The target was a bacteriocin immunity protein.

Target sequence: MENKVIKEIDNLLSLIEQYQLKGVHPQVNTLKELQYSLNHHIKLSTREKINIHNALFIPRGGLSELYYMDVNVVQMRFVNEQLSHAFDTIGKFLID

Starting minibinder sequence: SEAEIAETRDDIAIAGEYIALLKGYLRALAPVKGSPPYKFYDKTLKMVQGKLARKQAKLKRLLS

Every structure and binding outcome here was predicted by computation, and none was measured.

The first variant made the swaps D11A and T44I in the binder. Asp11, in helix 1, had hydrogen-bonded to the target's Thr46, while Thr44, in helix 2, had rested against target His53 and Ile95. Predicted affinity hardly moved, so the starting design remained the parent, the best design so far. Ala11 only grazed Thr46, and Ile44 kept His53 alone, suggesting that the lost contacts were dispensable here.

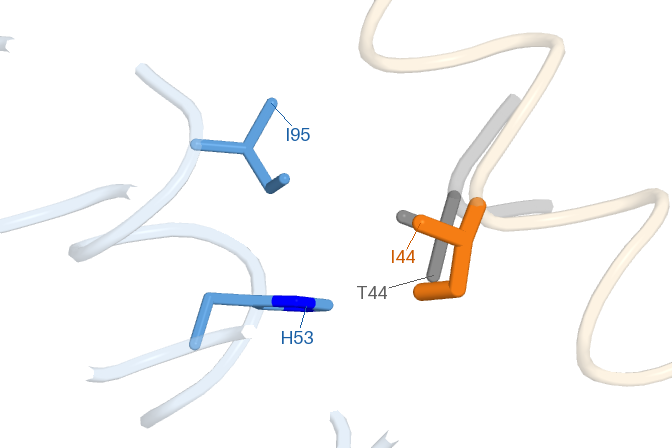
T44I is shown with target His53 and Ile95, with the old side chain gray, the new one orange and target residues blue. These views use one predicted model apiece and draw its polar contacts as dashes; a bond that most other predictions lack is treated as absent in the text.

Next came P31G and K51L. The binder's Pro31 lay in a loop with no lasting target contact, and Lys51, in helix 2, had hydrogen-bonded to the backbone of target Ile95. This variant was a far better predicted binder and became the parent. Gly31 likewise stayed off the target, while Leu51 brushed target Thr46, Ile50, Ile95 and Asp96. Leucine may have suited this partly nonpolar patch, or glycine may have eased the turn between the helices; such light contacts did not explain the size of the gain.

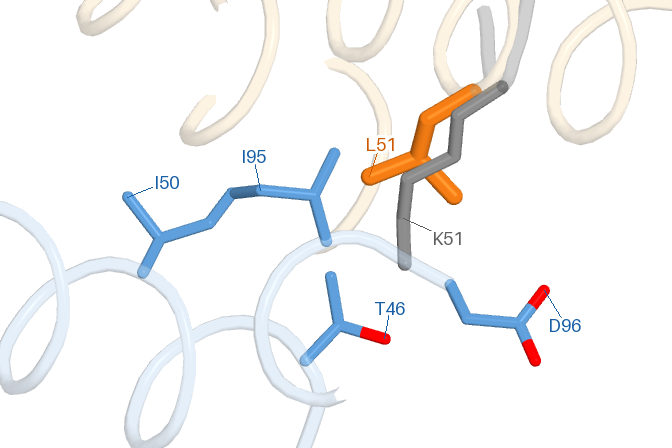
K51L is shown with target Thr46, Ile50, Ile95 and Asp96.

A15G and K43M replaced a helix 1 alanine that had skimmed target Ile50 and a helix 2 lysine that had formed a salt bridge with target Asp88, close to target Lys92. Predicted binding stayed about level. Gly15 still skimmed Ile50, and Met43 leaned on Asp88. Relief of the repulsion between the lysines may have offset the missing salt bridge.

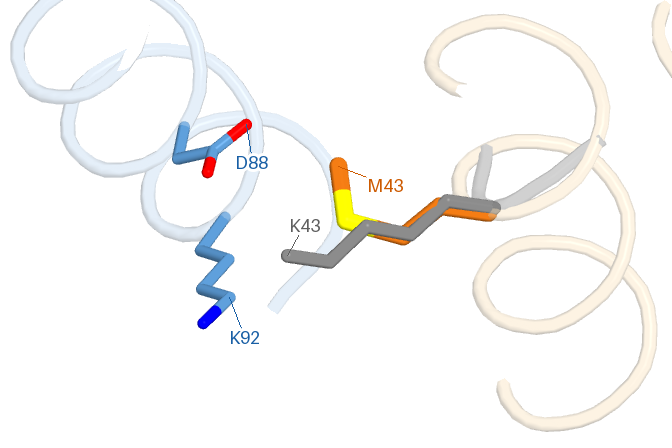
K43M is shown with target Asp88 and Lys92.

Y18E and F40L exchanged two of the binder's aromatic residues. Tyr18, in helix 1, had lain against target Ile50, His53 and Asn54, hydrogen-bonding to His53 and the Asn54 backbone. Phe40, in helix 2, had contacted target His53, Phe57, Ser64 and Phe87. The result was a comparable predicted binder. Glu18 retained Ile50 and hydrogen-bonded to Asn54, while Leu40 retained only Phe57. The contacts left it unclear why this cost so little.

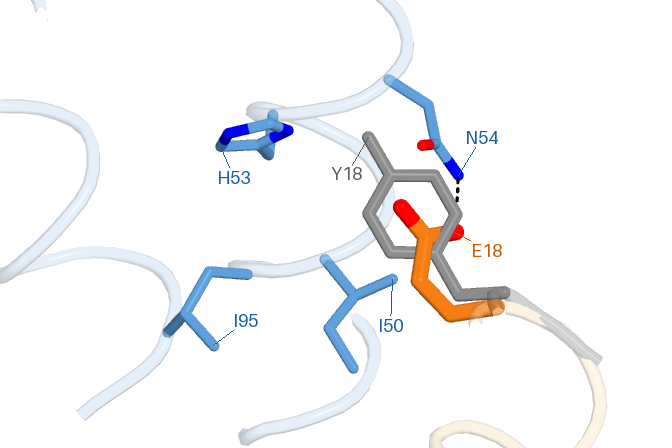
Y18E is shown with target Ile50, His53, Asn54 and Ile95.

D10Q and D11S altered neighbors in binder helix 1, where Asp10 had made a salt bridge with target Arg47 and Asp11 had touched target Thr46. Predicted affinity decreased. Both new residues still met the same partners, but neutral Gln10 could not form a salt bridge, a plausible cause of the decline.

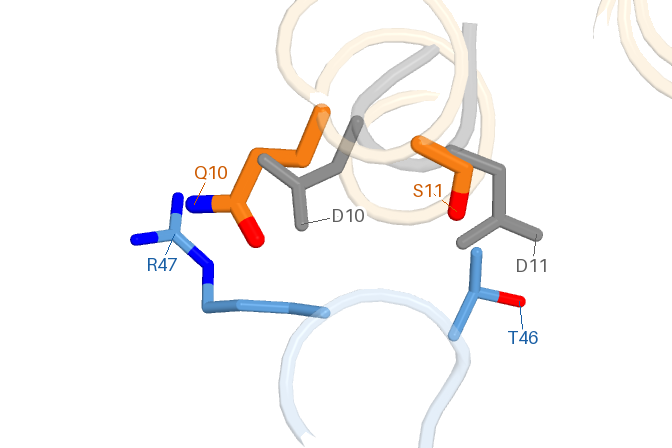
D11S and D10Q are shown with target Thr46 and Arg47.

D11T was paired with V48Y. Asp11 had sat against target Thr46, and Val48, in binder helix 2, against target Ile95. This was a far poorer predicted binder. Thr11 kept its contact, while Tyr48 retained Ile95 and hydrogen-bonded to target His53. The binder's Tyr18 lost His53 and its bond to the target's Asn54 backbone, so the added ring may have crowded it aside.

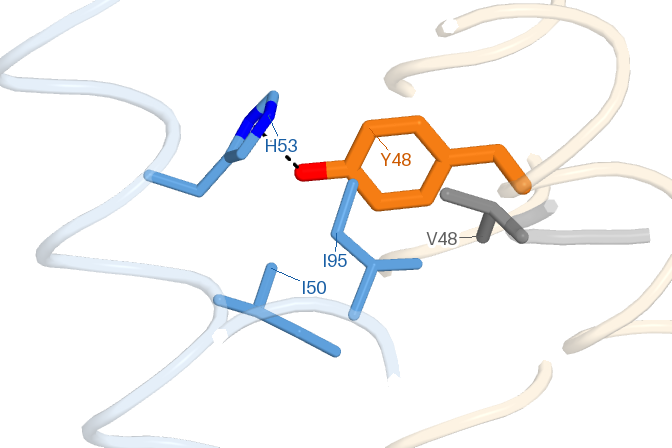
V48Y is shown with target Ile50, His53 and Ile95.

A15V and V48A traded bulk between the binder's helices, at an alanine that had grazed target Ile50 and a valine that had contacted target Ile95. Predicted affinity was essentially unchanged. Val15 settled against Ile50 and Ala48 scarcely reached Ile95, which the binder's Tyr18 and Leu51 now contacted. Neighboring side chains apparently compensated for the smaller residue.

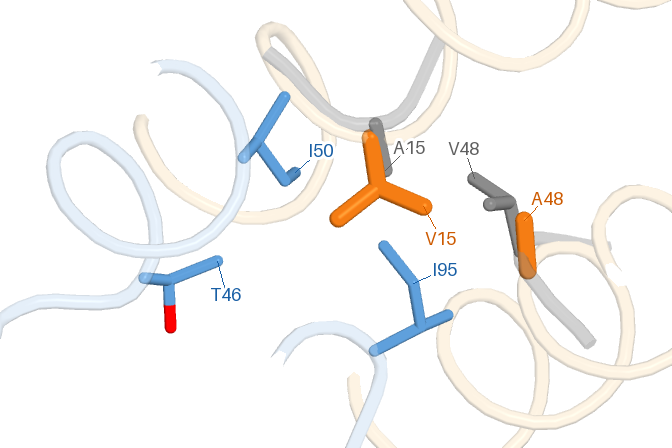
A15V and V48A are shown with target Thr46, Ile50 and Ile95.

Y41M and L51M both fell in binder helix 2. Tyr41 had touched target Pro59 and hydrogen-bonded to target Ser64 and the Phe57 backbone; Leu51 had brushed target Thr46, Ile50, Ile95 and Asp96. The variant roughly matched the parent in predicted affinity. Met41 lay along target Phe57, Ile58 and Pro59, and Met51 against Thr46 and Ile50. Nonpolar contact may have made up for the hydrogen bonds.

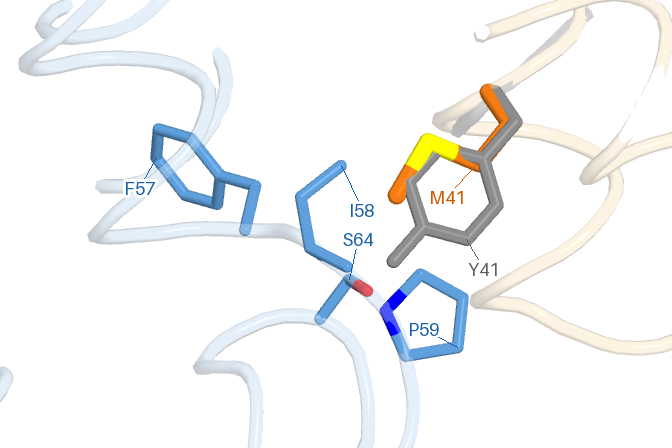
Y41M is shown with target Phe57, Ile58, Pro59 and Ser64.

L21Q and V48F followed. Leu21, in binder helix 1, had only just reached target Asn54, and Val48 had rested on target Ile95. The pair gave a poorer predicted binder. Gln21 made no stable contact, and Phe48 met target Ile50 and Ile95. Binder Tyr18 lost its bond to the Asn54 backbone and binder Thr44 left target His53, again suggesting crowding by a ring at position 48.

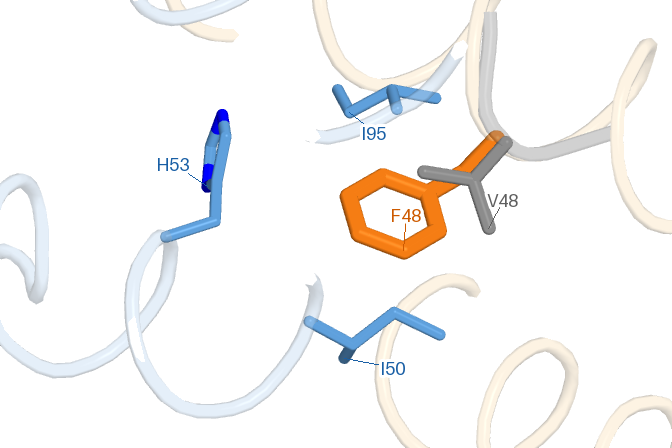
V48F is shown with target Ile50, His53 and Ile95.

D10Q and F40H changed the aspartate paired with target Arg47 and the ring beside target His53, Phe57, Ser64 and Phe87. Predicted affinity decreased. Gln10 had no persistent target contact, whereas His40 touched Phe57 and Ser64, hydrogen-bonding to the serine and the Phe57 backbone. As both variants containing D10Q had declined, the lost salt bridge was the likelier cause.

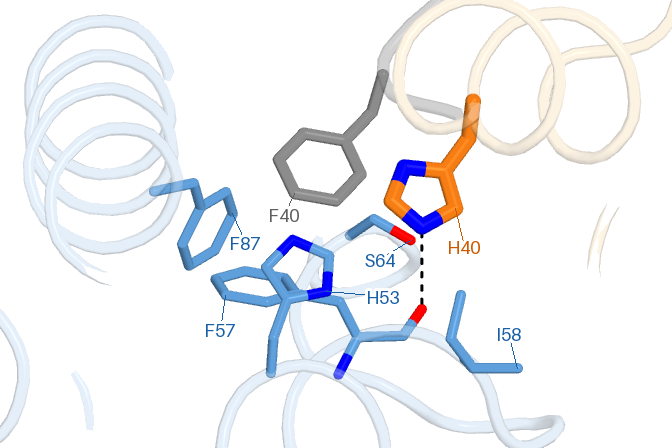
F40H is shown with target His53, Phe57, Ile58, Ser64 and Phe87.

A15W and Y18F lay a turn apart in binder helix 1. Ala15 had grazed target Ile50, and Tyr18 had hydrogen-bonded to target His53 and the Asn54 backbone. A large decrease in predicted affinity followed. Trp15 met target Thr46, Phe18 contacted target Ile50, His53 and Ile95 without hydrogen bonds, and binder Asp10 lost its salt bridge. The bulky tryptophan may have shifted the helix, although its effect could not be separated from that of the missing hydroxyl.

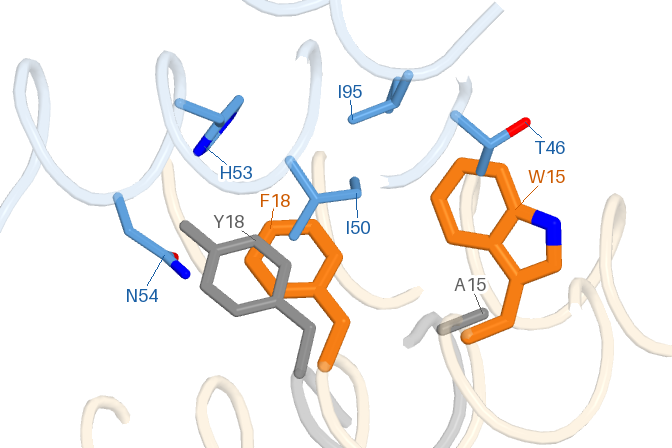
Y18F and A15W are shown with target Thr46, Ile50, His53, Asn54 and Ile95.

I14A and Y41T shortened two binder side chains. Ile14, in helix 1, had pressed on target Arg47 and Ile50, while Tyr41 had engaged target Phe57, Pro59 and Ser64. Predicted affinity increased, and this variant became the parent. Ala14 kept Arg47, and Thr41 only brushed Pro59. Elsewhere, binder Glu17 gained a salt bridge with Arg47, Asp11 regained its hydrogen bond to target Thr46, and Tyr18 reached target Ile95. Smaller residues perhaps let helix 1 seat more favorably, though neither swap was tested alone.

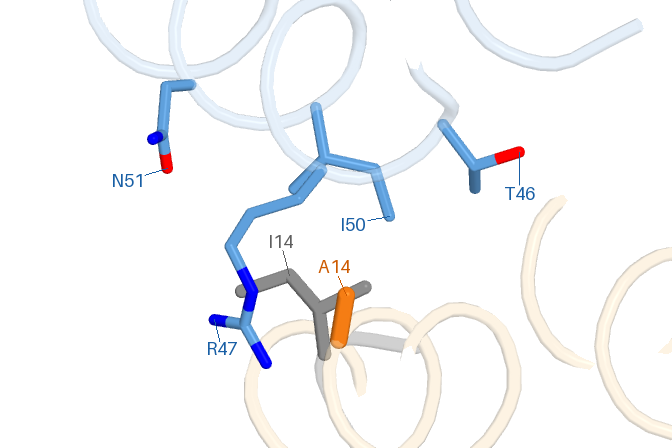
I14A is shown with target Thr46, Arg47, Ile50 and Asn51.

D11L and Y25M were made in helix 1 of this parent. Asp11 had hydrogen-bonded to target Thr46; Tyr25 had done so to target Asn54 while covering target Ile58 and Pro59. The outcome was a much poorer predicted binder. Leu11 and Met25 preserved the packing but neither hydrogen bond, and binder Leu29 and Pro37 came away from Pro59. Since alanine had earlier been tolerated at position 11, losing Tyr25 or adding bulk at 11 seemed likelier causes than losing the Thr46 bond.

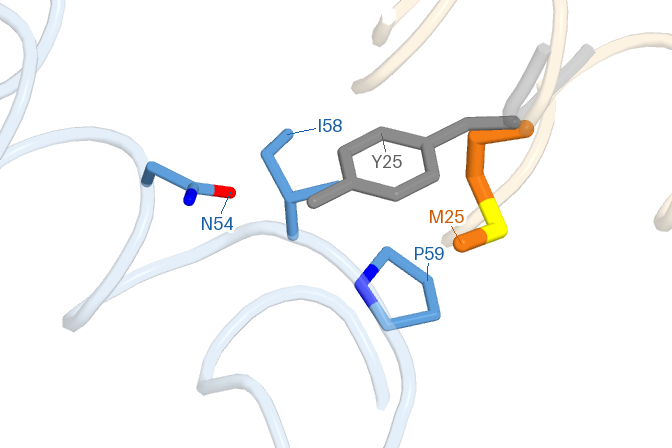
Y25M is shown with target Asn54, Ile58 and Pro59.

Y18E was then combined with K43T. The binder's Tyr18 had spanned target Ile50, His53, Asn54 and Ile95, and Lys43 had paired with target Asp88. Predicted affinity decreased. Glu18 held only Ile50 and a hydrogen bond to Asn54, Thr43 lost steady contact, and binder Tyr25 lost its bond to Asn54. Y18E and removal of this salt bridge had each been tolerated before, so the losses may have added up, or mattered more in this parent.

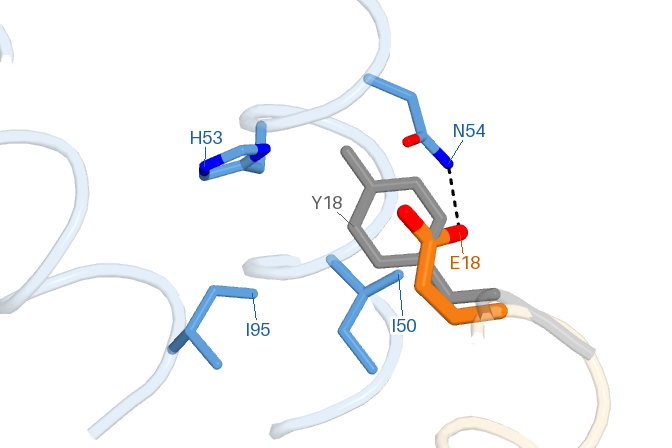
Y18E is shown with target Ile50, His53, Asn54 and Ile95.

P37Q and V48Y changed binder helix 2, where Pro37 had touched target Pro59 and Glu65, and Val48 had touched target Ile95. This variant was a poorer predicted binder. Gln37 hydrogen-bonded to Glu65 but left Pro59. Tyr48 spread over target Ile50, His53 and Ile95, while binder Tyr18 lost Ile95, consistent with two rings competing for space.

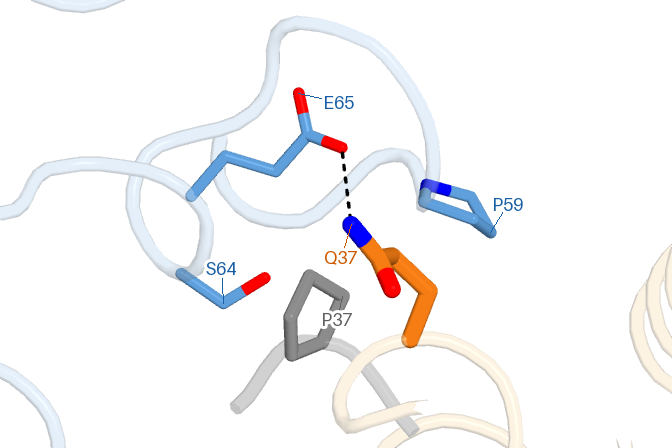
P37Q is shown with target Pro59, Ser64 and Glu65.

F40L came with M47F, also in binder helix 2. Phe40 had contacted target Phe57, Ser64 and Phe87, and Met47 had lain across target Lys92 and Ile95. Predicted affinity decreased. Leu40 no longer reached Phe87, and Phe47 merely grazed Ile95. Because F40L had been tolerated in an earlier pairing, the loss of methionine's flexible fit was the more probable reason.

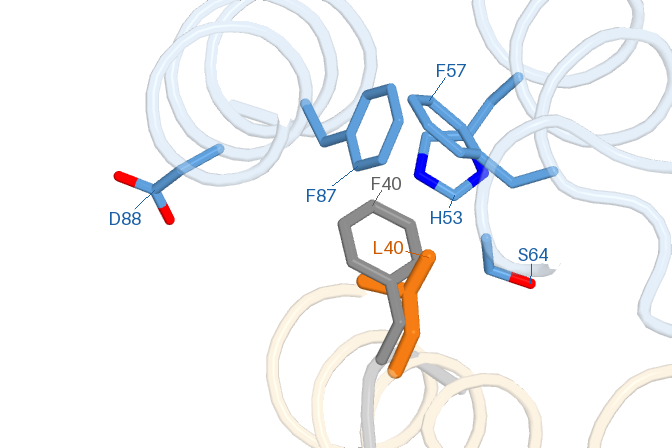
F40L is shown with target His53, Phe57, Ser64, Phe87 and Asp88.

F40Y and R54K replaced the same phenylalanine and a helix 2 arginine that had lightly touched target Ile95 and Asp96. Predicted binding changed little. Tyr40 kept target Phe57, Ser64 and Phe87 and added a hydrogen bond to the Phe87 backbone, while Lys54 brushed only Asp96. The new bond may simply have repaid the cost of taking the hydroxyl out of water.

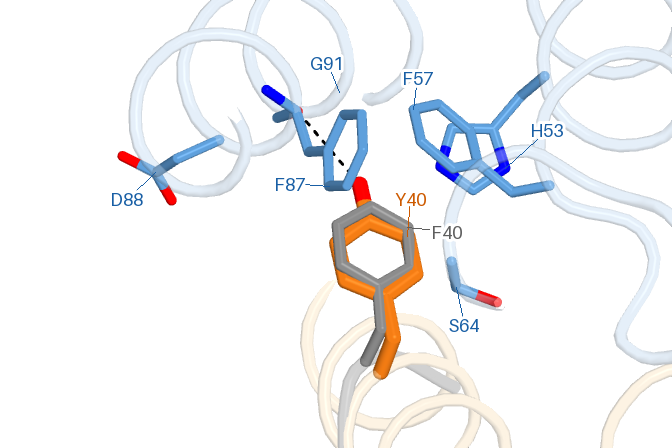
F40Y is shown with target His53, Phe57, Ser64, Phe87, Asp88 and Gly91.

D10E and F40H altered the binder's Asp10, which had paired with target Arg47, and Phe40, which had met target Phe57, Ser64 and Phe87. The variant was a similar predicted binder to the parent. Glu10 preserved the salt bridge, and His40 kept Phe57 and Ser64. Set beside the earlier pairing of D10Q with F40H, this pointed to the charge at position 10, although the parents differed.

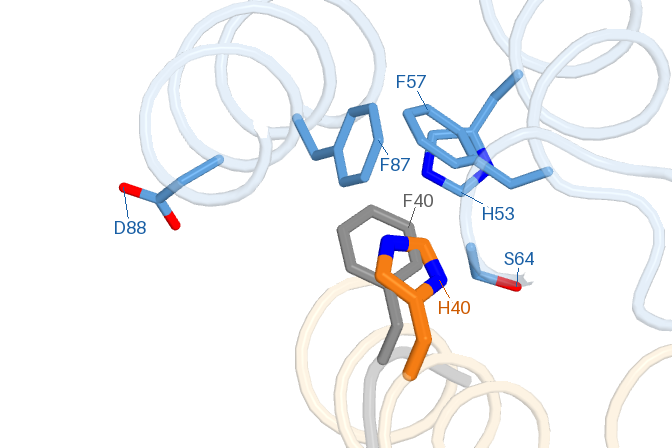
F40H is shown with target His53, Phe57, Ser64, Phe87 and Asp88.

D10E was also combined with P37V. Asp10 had bridged to target Arg47, and Pro37 had rested on target Pro59 and Glu65. Predicted affinity held roughly steady. Glu10 and Val37 reproduced those contacts, presumably because one conserved the charge and the other a compact nonpolar shape.

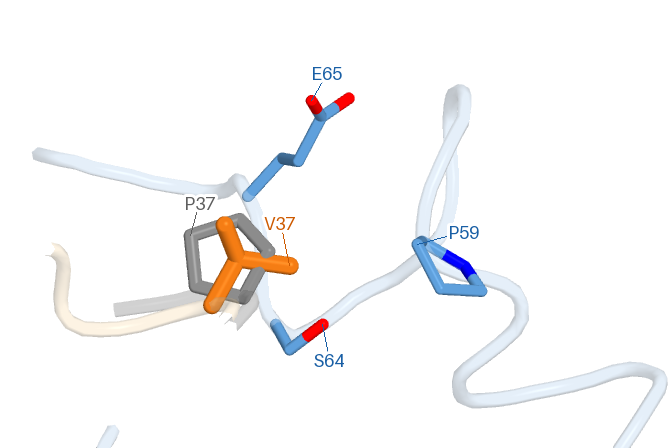
P37V is shown with target Pro59, Ser64 and Glu65.

The best design overall carried I14A, P31G, Y41T and K51L. It was a far better predicted binder than the start, with a confidently modelled interface.

Final sequence: SEAEIAETRDDIAAAGEYIALLKGYLRALAGVKGSPPYKFTDKTLKMVQGLLARKQAKLKRLLS

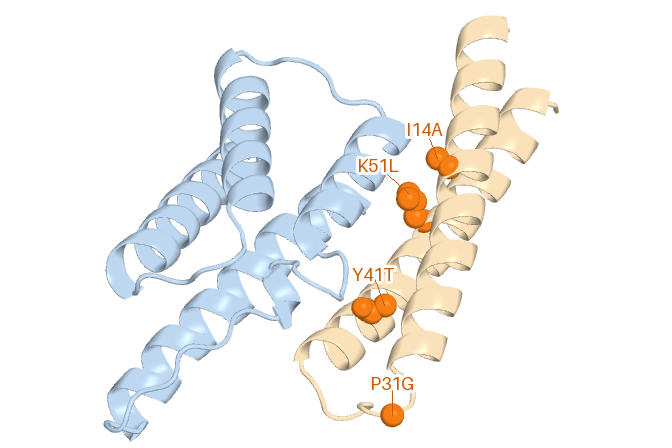
The final complex is shown with the target pale blue, the binder pale orange and side chains that differ from the start as orange spheres.

On binder helix 1, the predictions favored negative charge facing target Arg47, with aspartate or glutamate at position 10, joined in the best design by Glu17. Asp11 hydrogen-bonded to target Thr46. Tyrosines at 18 and 25 combined packing with hydrogen bonds along the target surface from Ile50 to Pro59, although glutamate at 18 was tolerated once.

On binder helix 2, the predictions favored nonaromatic, nonpolar side chains around target Ile95: methionine at 47, valine or alanine at 48, and leucine or methionine at 51. Proline or valine suited position 37, and position 40 accepted several side chains against target Phe57. Lys43 paired with target Asp88 and Thr44 touched target His53, but both could be replaced. Small residues at 14 and 41 were favored as a pair, as were Gly31 and Leu51.

The clearest things to avoid were an aromatic ring at binder position 48 and a loss of charge at 10. The predictions also disfavored A15W with Y18F, D11L with Y25M, Y18E with K43T, and F40L with M47F. Because every variant carried two swaps, each preference at a single position remained an inference.